Engineer: The target is a PIN like domain-containing protein from Gammaproteobacteria.

Target sequence: MEAVFSGYLPRSKYELQELITNANIVFDSSSIFNLYRYKKDTTSNILSYLDIVKDRLFLPYIVGLEYHNNRASVLNQQRAIYSKLESKVEDLKKSLSEQFLQDQHSSVEIESVQSIVDKFDRELTAYLKNCKKSHPNYLINDPIRDQLVSLFQNRSGNVISEADLENIYSTAQSRFDKKIPPGYKDSKNKDKQFKTFGSQTIWCKYADYIIWHEIISHGKKTNNSTLLICDERKEDWLWEESGYKLGPRPELFTEYKSETGKEFHLMSLLEFFENLKSLDIHNFSDKVITDIKSSSNIPWKDEVKNAFSSMGGTASLEQVYGFIEKNSSRKLTKEWKGTVRKAIYYYCSDRDLFLGKENIYKALSGSKYQLLT

Starting binder: SQEEKDRATARYIKHALRELLAVLEFVEDLAEEYMPPEKQEVVQMIKNAMDEVEAVLRKVQRRLQ

Co-folded model of the target and the binder:
Amino acid sequence: MEAVFSGYLPRSKYELQELITNANIVFDSSSIFNLYRYKKDTTSNILSYLDIVKDRLFLPYIVGLEYHNNRASVLNQQRAIYSKLESKVEDLKKSLSEQFLQDQHSSVEIESVQSIVDKFDRELTAYLKNCKKSHPNYLINDPIRDQLVSLFQNRSGNVISEADLENIYSTAQSRFDKKIPPGYKDSKNKDKQFKTFGSQTIWCKYADYIIWHEIISHGKKTNNSTLLICDERKEDWLWEESGYKLGPRPELFTEYKSETGKEFHLMSLLEFFENLKSLDIHNFSDKVITDIKSSSNIPWKDEVKNAFSSMGGTASLEQVYGFIEKNSSRKLTKEWKGTVRKAIYYYCSDRDLFLGKENIYKALSGSKYQLLT
Amino acid sequence: SQEEKDRATARYIKHALRELLAVLEFVEDLAEEYMPPEKQEVVQMIKNAMDEVEAVLRKVQRRLQ
Repeated sequence: MEAVFSGYLPRSKYELQELITNANIVFDSSSIFNLYRYKKDTTSNILSYLDIVKDRLFLPYIVGLEYHNNRASVLNQQRAIYSKLESKVEDLKKSLSEQFLQDQHSSVEIESVQSIVDKFDRELTAYLKNCKKSHPNYLINDPIRDQLVSLFQNRSGNVISEADLENIYSTAQSRFDKKIPPGYKDSKNKDKQFKTFGSQTIWCKYADYIIWHEIISHGKKTNNSTLLICDERKEDWLWEESGYKLGPRPELFTEYKSETGKEFHLMSLLEFFENLKSLDIHNFSDKVITDIKSSSNIPWKDEVKNAFSSMGGTASLEQVYGFIEKNSSRKLTKEWKGTVRKAIYYYCSDRDLFLGKENIYKALSGSKYQLLT
Repeated sequence: SQEEKDRATARYIKHALRELLAVLEFVEDLAEEYMPPEKQEVVQMIKNAMDEVEAVLRKVQRRLQ
């Protein structure tokens, strides 16, 4: 039974060690773009390790295309945050001034708030001005791109011929109709989206299958297992049940083994580097691991809501603190429990700090709260 | 009466302060998600401003009690 259904079973520590030490290492575009989000030292440490193992690296053609096509946009979005924050605060000040003057309300509280906002605006504007000046301009001279180009020299997928691409599309559509992973769940969202490169039209809905096809082809060519590093949620690459993630889809393991005789596995960049450290293959500082963890943070509102969902929808504050302390990827500041309480109170109509918008929680006795769904 | 007018003004101020906090929370979320990690001091600056606004909101709420 286990041999036929091995894709349903977790990888042993020995199996993970063999994959991490010997498999081809493939990155998706999300993992590559995350190199622009880490602290410089963290990115340098990651790229230095990739240079050590560069003979095992493979860049699928579609991933390389996605990276180069979107690099400038990603860099511009990173710089755009400064102006976006300034604009939001300016809009806030204007709205506040018009609201209080128009309604002719005057009190010590209004004056206090106006003073708070004016001080904040001055401090923020000065801080952001310095941030804009010190922000590196990587549009023309990009050291991360230069290192990636060097790492993947002679390790990139070939341009896919038009005839091969048409065959790939036909196969992908047939697979999607049968709900065979990867890529079928996301195909509706990307329908009619395309990119061009030379004379080719690359349909975005098939990109995940193109990557998978390239992974299998490279695995056959190298007679080797493959470890895919992927940081974004890929709904049909992962086996999920009732919100509980069980690992990579078993179909991927089965297909890769059937086609290559070798093994396939998928993990995040964080999991990859944690395994390198825990298996004593390469030692990364705790700062590197912590920085990678913090780059995957979601808003506190959503993280606290997810904690409640994971505990069945009802929990005390102490239970929420315990869950987050154990499970959160965040760097927890000294004031993090206060931040968690605010993420509940703002969305609980039973509490004084309720914002008057979305009501997510009902207060119960004993410092307990219940999701209202 | 003057008491009724004062309470109506306090309720109005309360709603305006809640709107302000909601905008500041959105600004905090943008900063936390998109600011470079070396420049995350901005998140604490926003949190400090929110704390100060919350203190004013609590004073207004006590006047309505």

Analyst: All structures and binding outcomes here are computed predictions, and none has been measured.

Engineer: Is the p.Leu20Ser + p.Val23Leu + p.Gln40Ser candidate worse at binding the target than the starting design?

Analyst: No, it is predicted to be equivalent, so the start remains the running best. In the binder's first helix, Ser20 gives up leucine's packing against target Leu92 and Val117, while Leu23 keeps valine's contact with Leu92. Position 40 hardly engages the target either way.

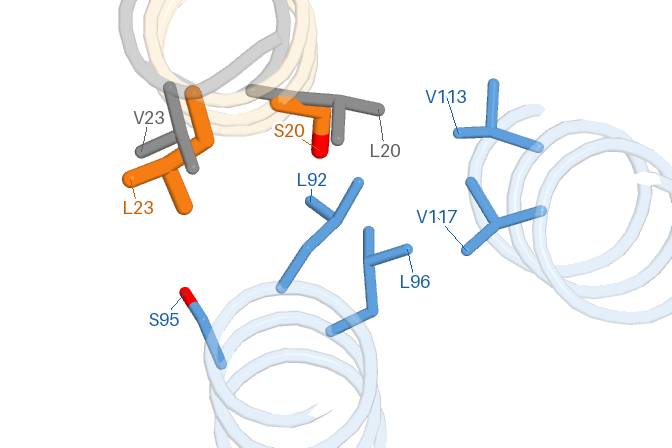
Close-up of p.Leu20Ser + p.Val23Leu near target Leu92 and Val117, with old side chains gray, new ones orange and target residues blue. Each close-up shows one of several predicted models, with close polar atoms joined by dashes; the description keeps to bonds found in a majority of the models.

Engineer: Following p.Leu24Met + p.Lys47Leu + p.Val60Tyr, how does binding compare with the running best?

Analyst: It is predicted to be far worse, and the candidate is dropped. Binder Leu24 ordinarily lies against target Leu92 and Phe120, Lys47 grazes target Thr339, and Val60 meets target Glu109. The candidate has no reliable placement, so the cause is unclear.

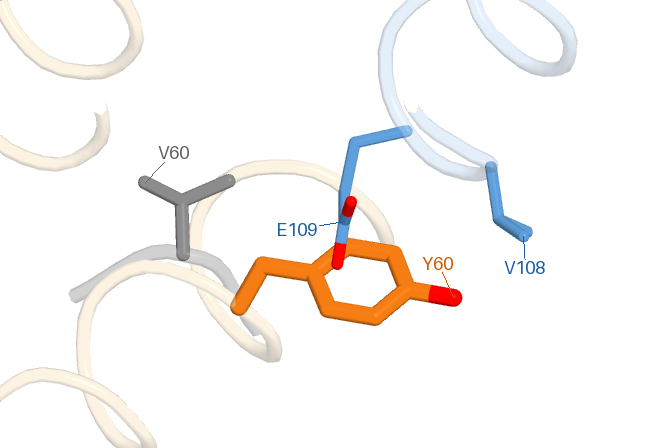
Close-up of p.Val60Tyr laid onto the earlier pose, beside target Val108 and Glu109.

Engineer: What happens to binding if we go with p.Glu38Lys?

Analyst: It improves in the prediction, making this the running best. Early in the binder's second helix, Glu38 touches target Lys39 and hydrogen-bonds to the backbone of target Lys40. Lys38 instead rests on target Tyr127 and Cys131, which its long hydrocarbon stem may suit. The whole binder also shifts, bringing its Lys5 and Ala8 against target His105, so the gain need not be local.

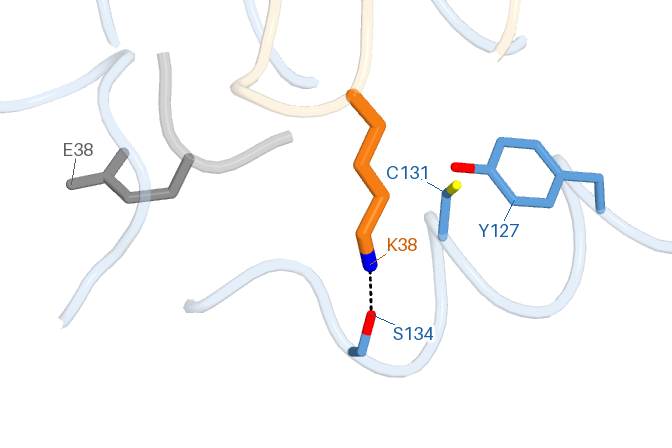
Close-up of p.Glu38Lys near target Tyr127 and Cys131, with the old binder laid onto the new pose.

Engineer: How does p.Tyr12Phe + p.Leu30Phe + p.Val42Ala look for binding?

Analyst: Unremarkable: predicted binding is unchanged, as is the running best. Binder Phe12 keeps most of tyrosine's contacts, including target Phe100 and Ile110. In the loop, Phe30 reaches target Lys84 as well as Ile81, while the smaller Ala42 loses close packing on target Leu85, Leu124 and Tyr127. Gains and losses may cancel.

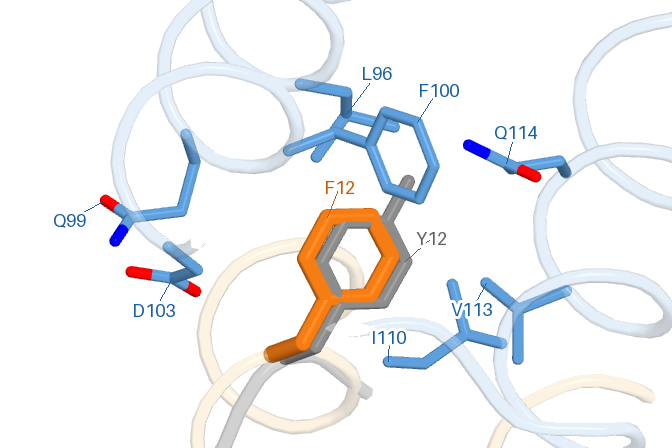
Close-up of p.Tyr12Phe among target Gln99, Phe100 and Ile110.

Engineer: Is the p.Tyr34Leu candidate going to bind the target worse?

Analyst: Yes, it is expected to, and it is set aside. Tyr34 in the binder's loop lies on target Val74 and Gln77, whereas Leu34 settles on target Ile81, Tyr82 and Leu85. That looks a reasonable home for leucine, but the binder shifts and its Lys5 and Ala8 leave target His105. The cost may lie in that rearrangement.

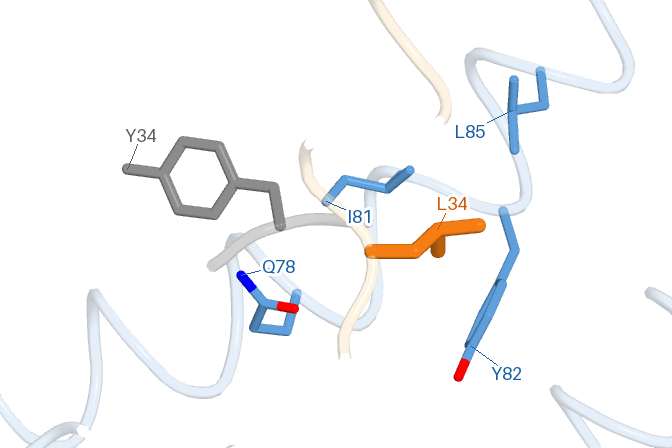
Close-up of p.Tyr34Leu near target Ile81, Tyr82 and Leu85, with the old binder laid onto the new pose.

Engineer: Does p.His15Phe improve complementarity at the interface?

Analyst: No, computed binding is about the same, and the running best stands. Binder His15 hydrogen-bonds to target Ser95 and touches Gln99. Phenylalanine cannot form that bond but covers target Ser95, Leu96 and Gln99, apparently an even trade.

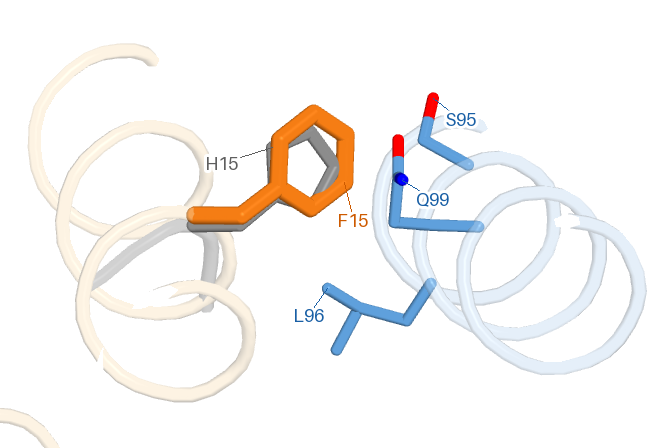
Close-up of p.His15Phe beside target Ser95, Leu96 and Gln99.

Engineer: Is the p.Ala31Arg + p.Tyr34Leu + p.Pro36Ser candidate worse at binding than the running best?

Analyst: No, it is predicted to be better, and all three replacements carry forward. Binder Ala31 has no stable contact, but Arg31 forms a salt bridge with target Asp231 and a backbone hydrogen bond to target Arg37, despite the nearby like charge.

Binder Pro36 sits on target Ile81 and Tyr82. Ser36 instead hydrogen-bonds to target Ser295 and pairs backbone to backbone with target Arg37; unlike proline, serine has an amide hydrogen to offer. Leu34 leaves target Val74 and Gln77 and only brushes Ile81, Tyr82 and Leu85. Since it hurts alone, the gain probably depends on one or both of its companions.

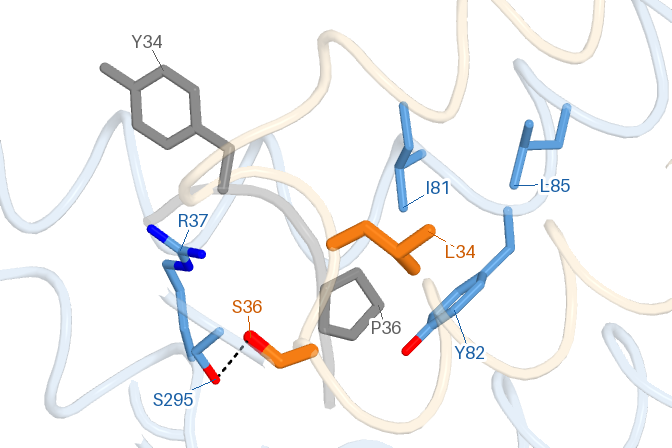
Close-up of p.Tyr34Leu + p.Pro36Ser near target Arg37, Tyr82 and Ser295, with the old binder laid onto the new pose.

Engineer: Following p.Ala16Ser + p.Phe26Ile + p.Glu33Arg, how does binding compare with the running best?

Analyst: Predicted binding is far worse, with no dependable pose, so none is kept. In the running best, Ala16 touches target Leu96, Phe26 spans target Ile81, Lys84, Leu85 and Lys88, and Glu33 meets target Gln77 and Ile81. Added polarity, a lost ring or a reversed charge could each be responsible.

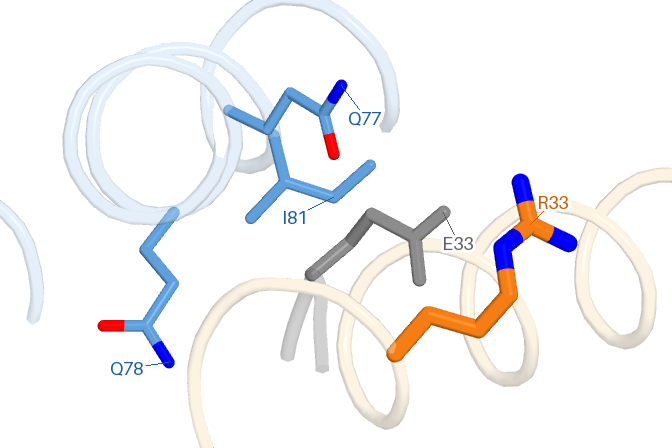
Close-up of p.Glu33Arg laid onto the earlier pose, near target Gln77, Gln78 and Ile81.

Engineer: What happens to binding if we go with p.Tyr12Ile + p.Lys38Leu + p.Leu57Met?

Analyst: Nothing really; it is roughly unchanged in the model, and the running best stays. Binder Ile12 still meets target Phe100 and Ile110. Leu38 loses lysine's hydrogen bond to target Tyr82 but packs against Tyr82, Tyr127 and Cys131, suggesting that positive charge is dispensable there. Binder position 57 goes from faint contact to none that lasts.

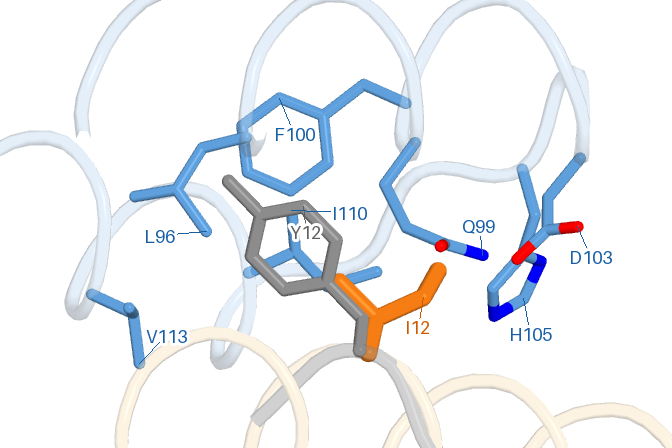
Close-up of p.Tyr12Ile near target Phe100, His105 and Ile110.

Engineer: How does p.Leu34Trp + p.Ser36Gln + p.Glu52Lys look for binding?

Analyst: Poor; predicted binding deteriorates, and the candidate is discarded. Bulky binder Trp34 reaches target Arg37 and His135, while Gln36 touches target Lys39 and loses serine's bonds to target Arg37 and Ser295. Binder Lys52 keeps contact with target Ile116 but puts positive charge near Lys119. Lost bonds and repulsion are both plausible causes.

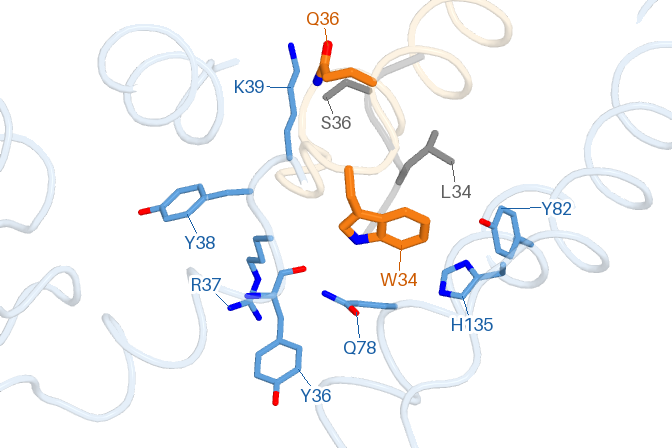
Close-up of p.Leu34Trp + p.Ser36Gln near target Arg37, Lys39 and His135, with the old binder laid onto the new pose.

Engineer: Is the p.Tyr12Phe + p.Ser36Gly + p.Pro37Ser candidate going to bind worse?

Analyst: No, about equally by prediction, leaving the running best in place. Binder Phe12 preserves tyrosine's packing, and Ser37 loosens proline's contact with target Lys39. Gly36 loses target Ser295 but retains the backbone bond to target Arg37, hinting that this bond matters more than serine's hydroxyl.

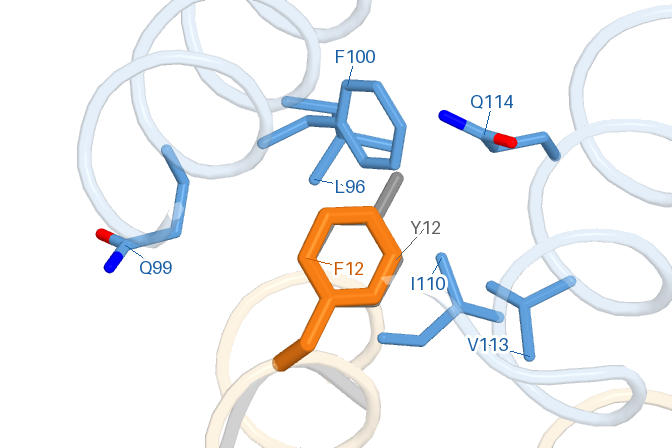
Close-up of p.Tyr12Phe among target Leu96, Phe100, Ile110 and Val113.

Engineer: Does p.Val42Pro improve complementarity at the interface?

Analyst: No, modelled binding worsens, so valine stays. Binder Val42 contacts target Leu124 and Tyr127, and proline keeps only Tyr127. Alanine also loosens this packing yet is tolerated in its combination, so proline's tendency to distort a helix is the likelier explanation.

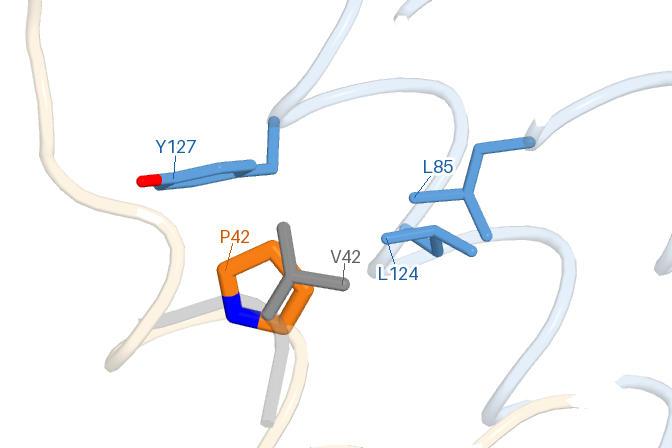
Close-up of p.Val42Pro near target Leu124 and Tyr127.

Engineer: Is the p.Ala22Lys candidate worse at binding than the running best?

Analyst: No, it is predicted to be equivalent and is not adopted. Binder Ala22 only skims target Lys357, and lysine finds no lasting partner, so this first-helix position seems peripheral.

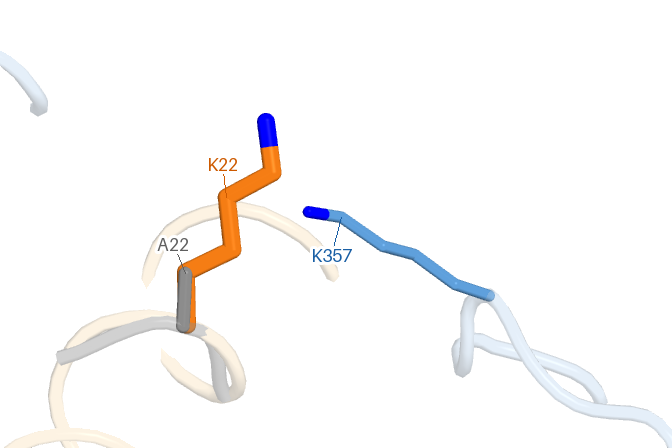
Close-up of p.Ala22Lys near target Lys357.

Engineer: Following p.Phe26Trp + p.Met35Leu + p.Glu54Leu, how does binding compare with the running best?

Analyst: It is expected to be worse, so these are left behind. Binder Trp26 keeps phenylalanine's contacts except target Ile81, and Leu35 trades methionine's contact with target Arg37 for Ile81 and Tyr82. In the second helix, Leu54 still touches target Leu353 but forfeits glutamate's salt bridge to Lys342 and hydrogen bond to Tyr346. That polar loss is a plausible cause, though no candidate isolates it.

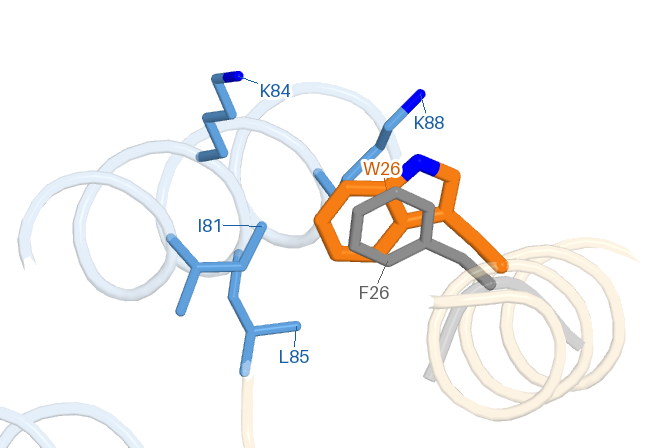
Close-up of p.Phe26Trp beside target Ile81, Lys84, Leu85 and Lys88.

Engineer: What happens to binding if we go with p.Arg63Met?

Analyst: Predicted binding is roughly unchanged, and arginine stays. Near the binder's C-terminus, methionine gives up the salt bridge to target Glu109, but binder Lys59 forms one instead, which may compensate.

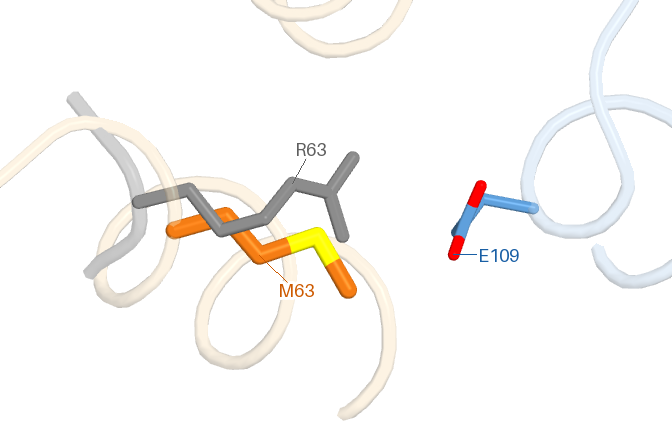
Close-up of p.Arg63Met beside target Glu109.

Engineer: Which design is best overall?

Analyst: The one with p.Ala31Arg + p.Tyr34Leu + p.Pro36Ser + p.Glu38Lys. It is predicted to bind far better than the start, with a confidently modelled interface.

Its sequence: SQEEKDRATARYIKHALRELLAVLEFVEDLREELMSPKKQEVVQMIKNAMDEVEAVLRKVQRRLQ

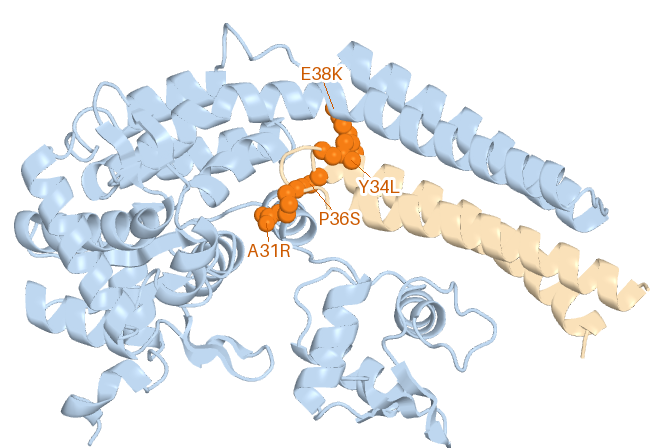
The whole final complex, with the target pale blue, the binder pale orange and side chains that differ from the start as orange spheres.

Engineer: What does this target want from a binder?

Analyst: The predictions favor nonpolar packing along both helices, with polar anchors around it. Binder position 12 accepts an aromatic residue or isoleucine against target Phe100 and Ile110. Phe26 covers target Ile81 and Leu85, while binder Val42, Met45 and Ile46 cover the stretch from target Phe120 to Tyr127.

The gains come in and just after the binder's loop. Position 38 favors lysine over glutamate, with leucine tolerated, beside target Tyr82 and Cys131. The favored loop combines Arg31, reaching target Asp231, with a small residue at 36 whose backbone bonds to target Arg37. Binder Glu54 is worth retaining for target Lys342 and Tyr346.

The predictions disfavor proline at binder position 42 and leucine at 34 without its accompanying replacements. More tentatively, since these come in combinations, they argue against bulk at 34 and 36, positive charge at 33 or 52, and replacing Phe26.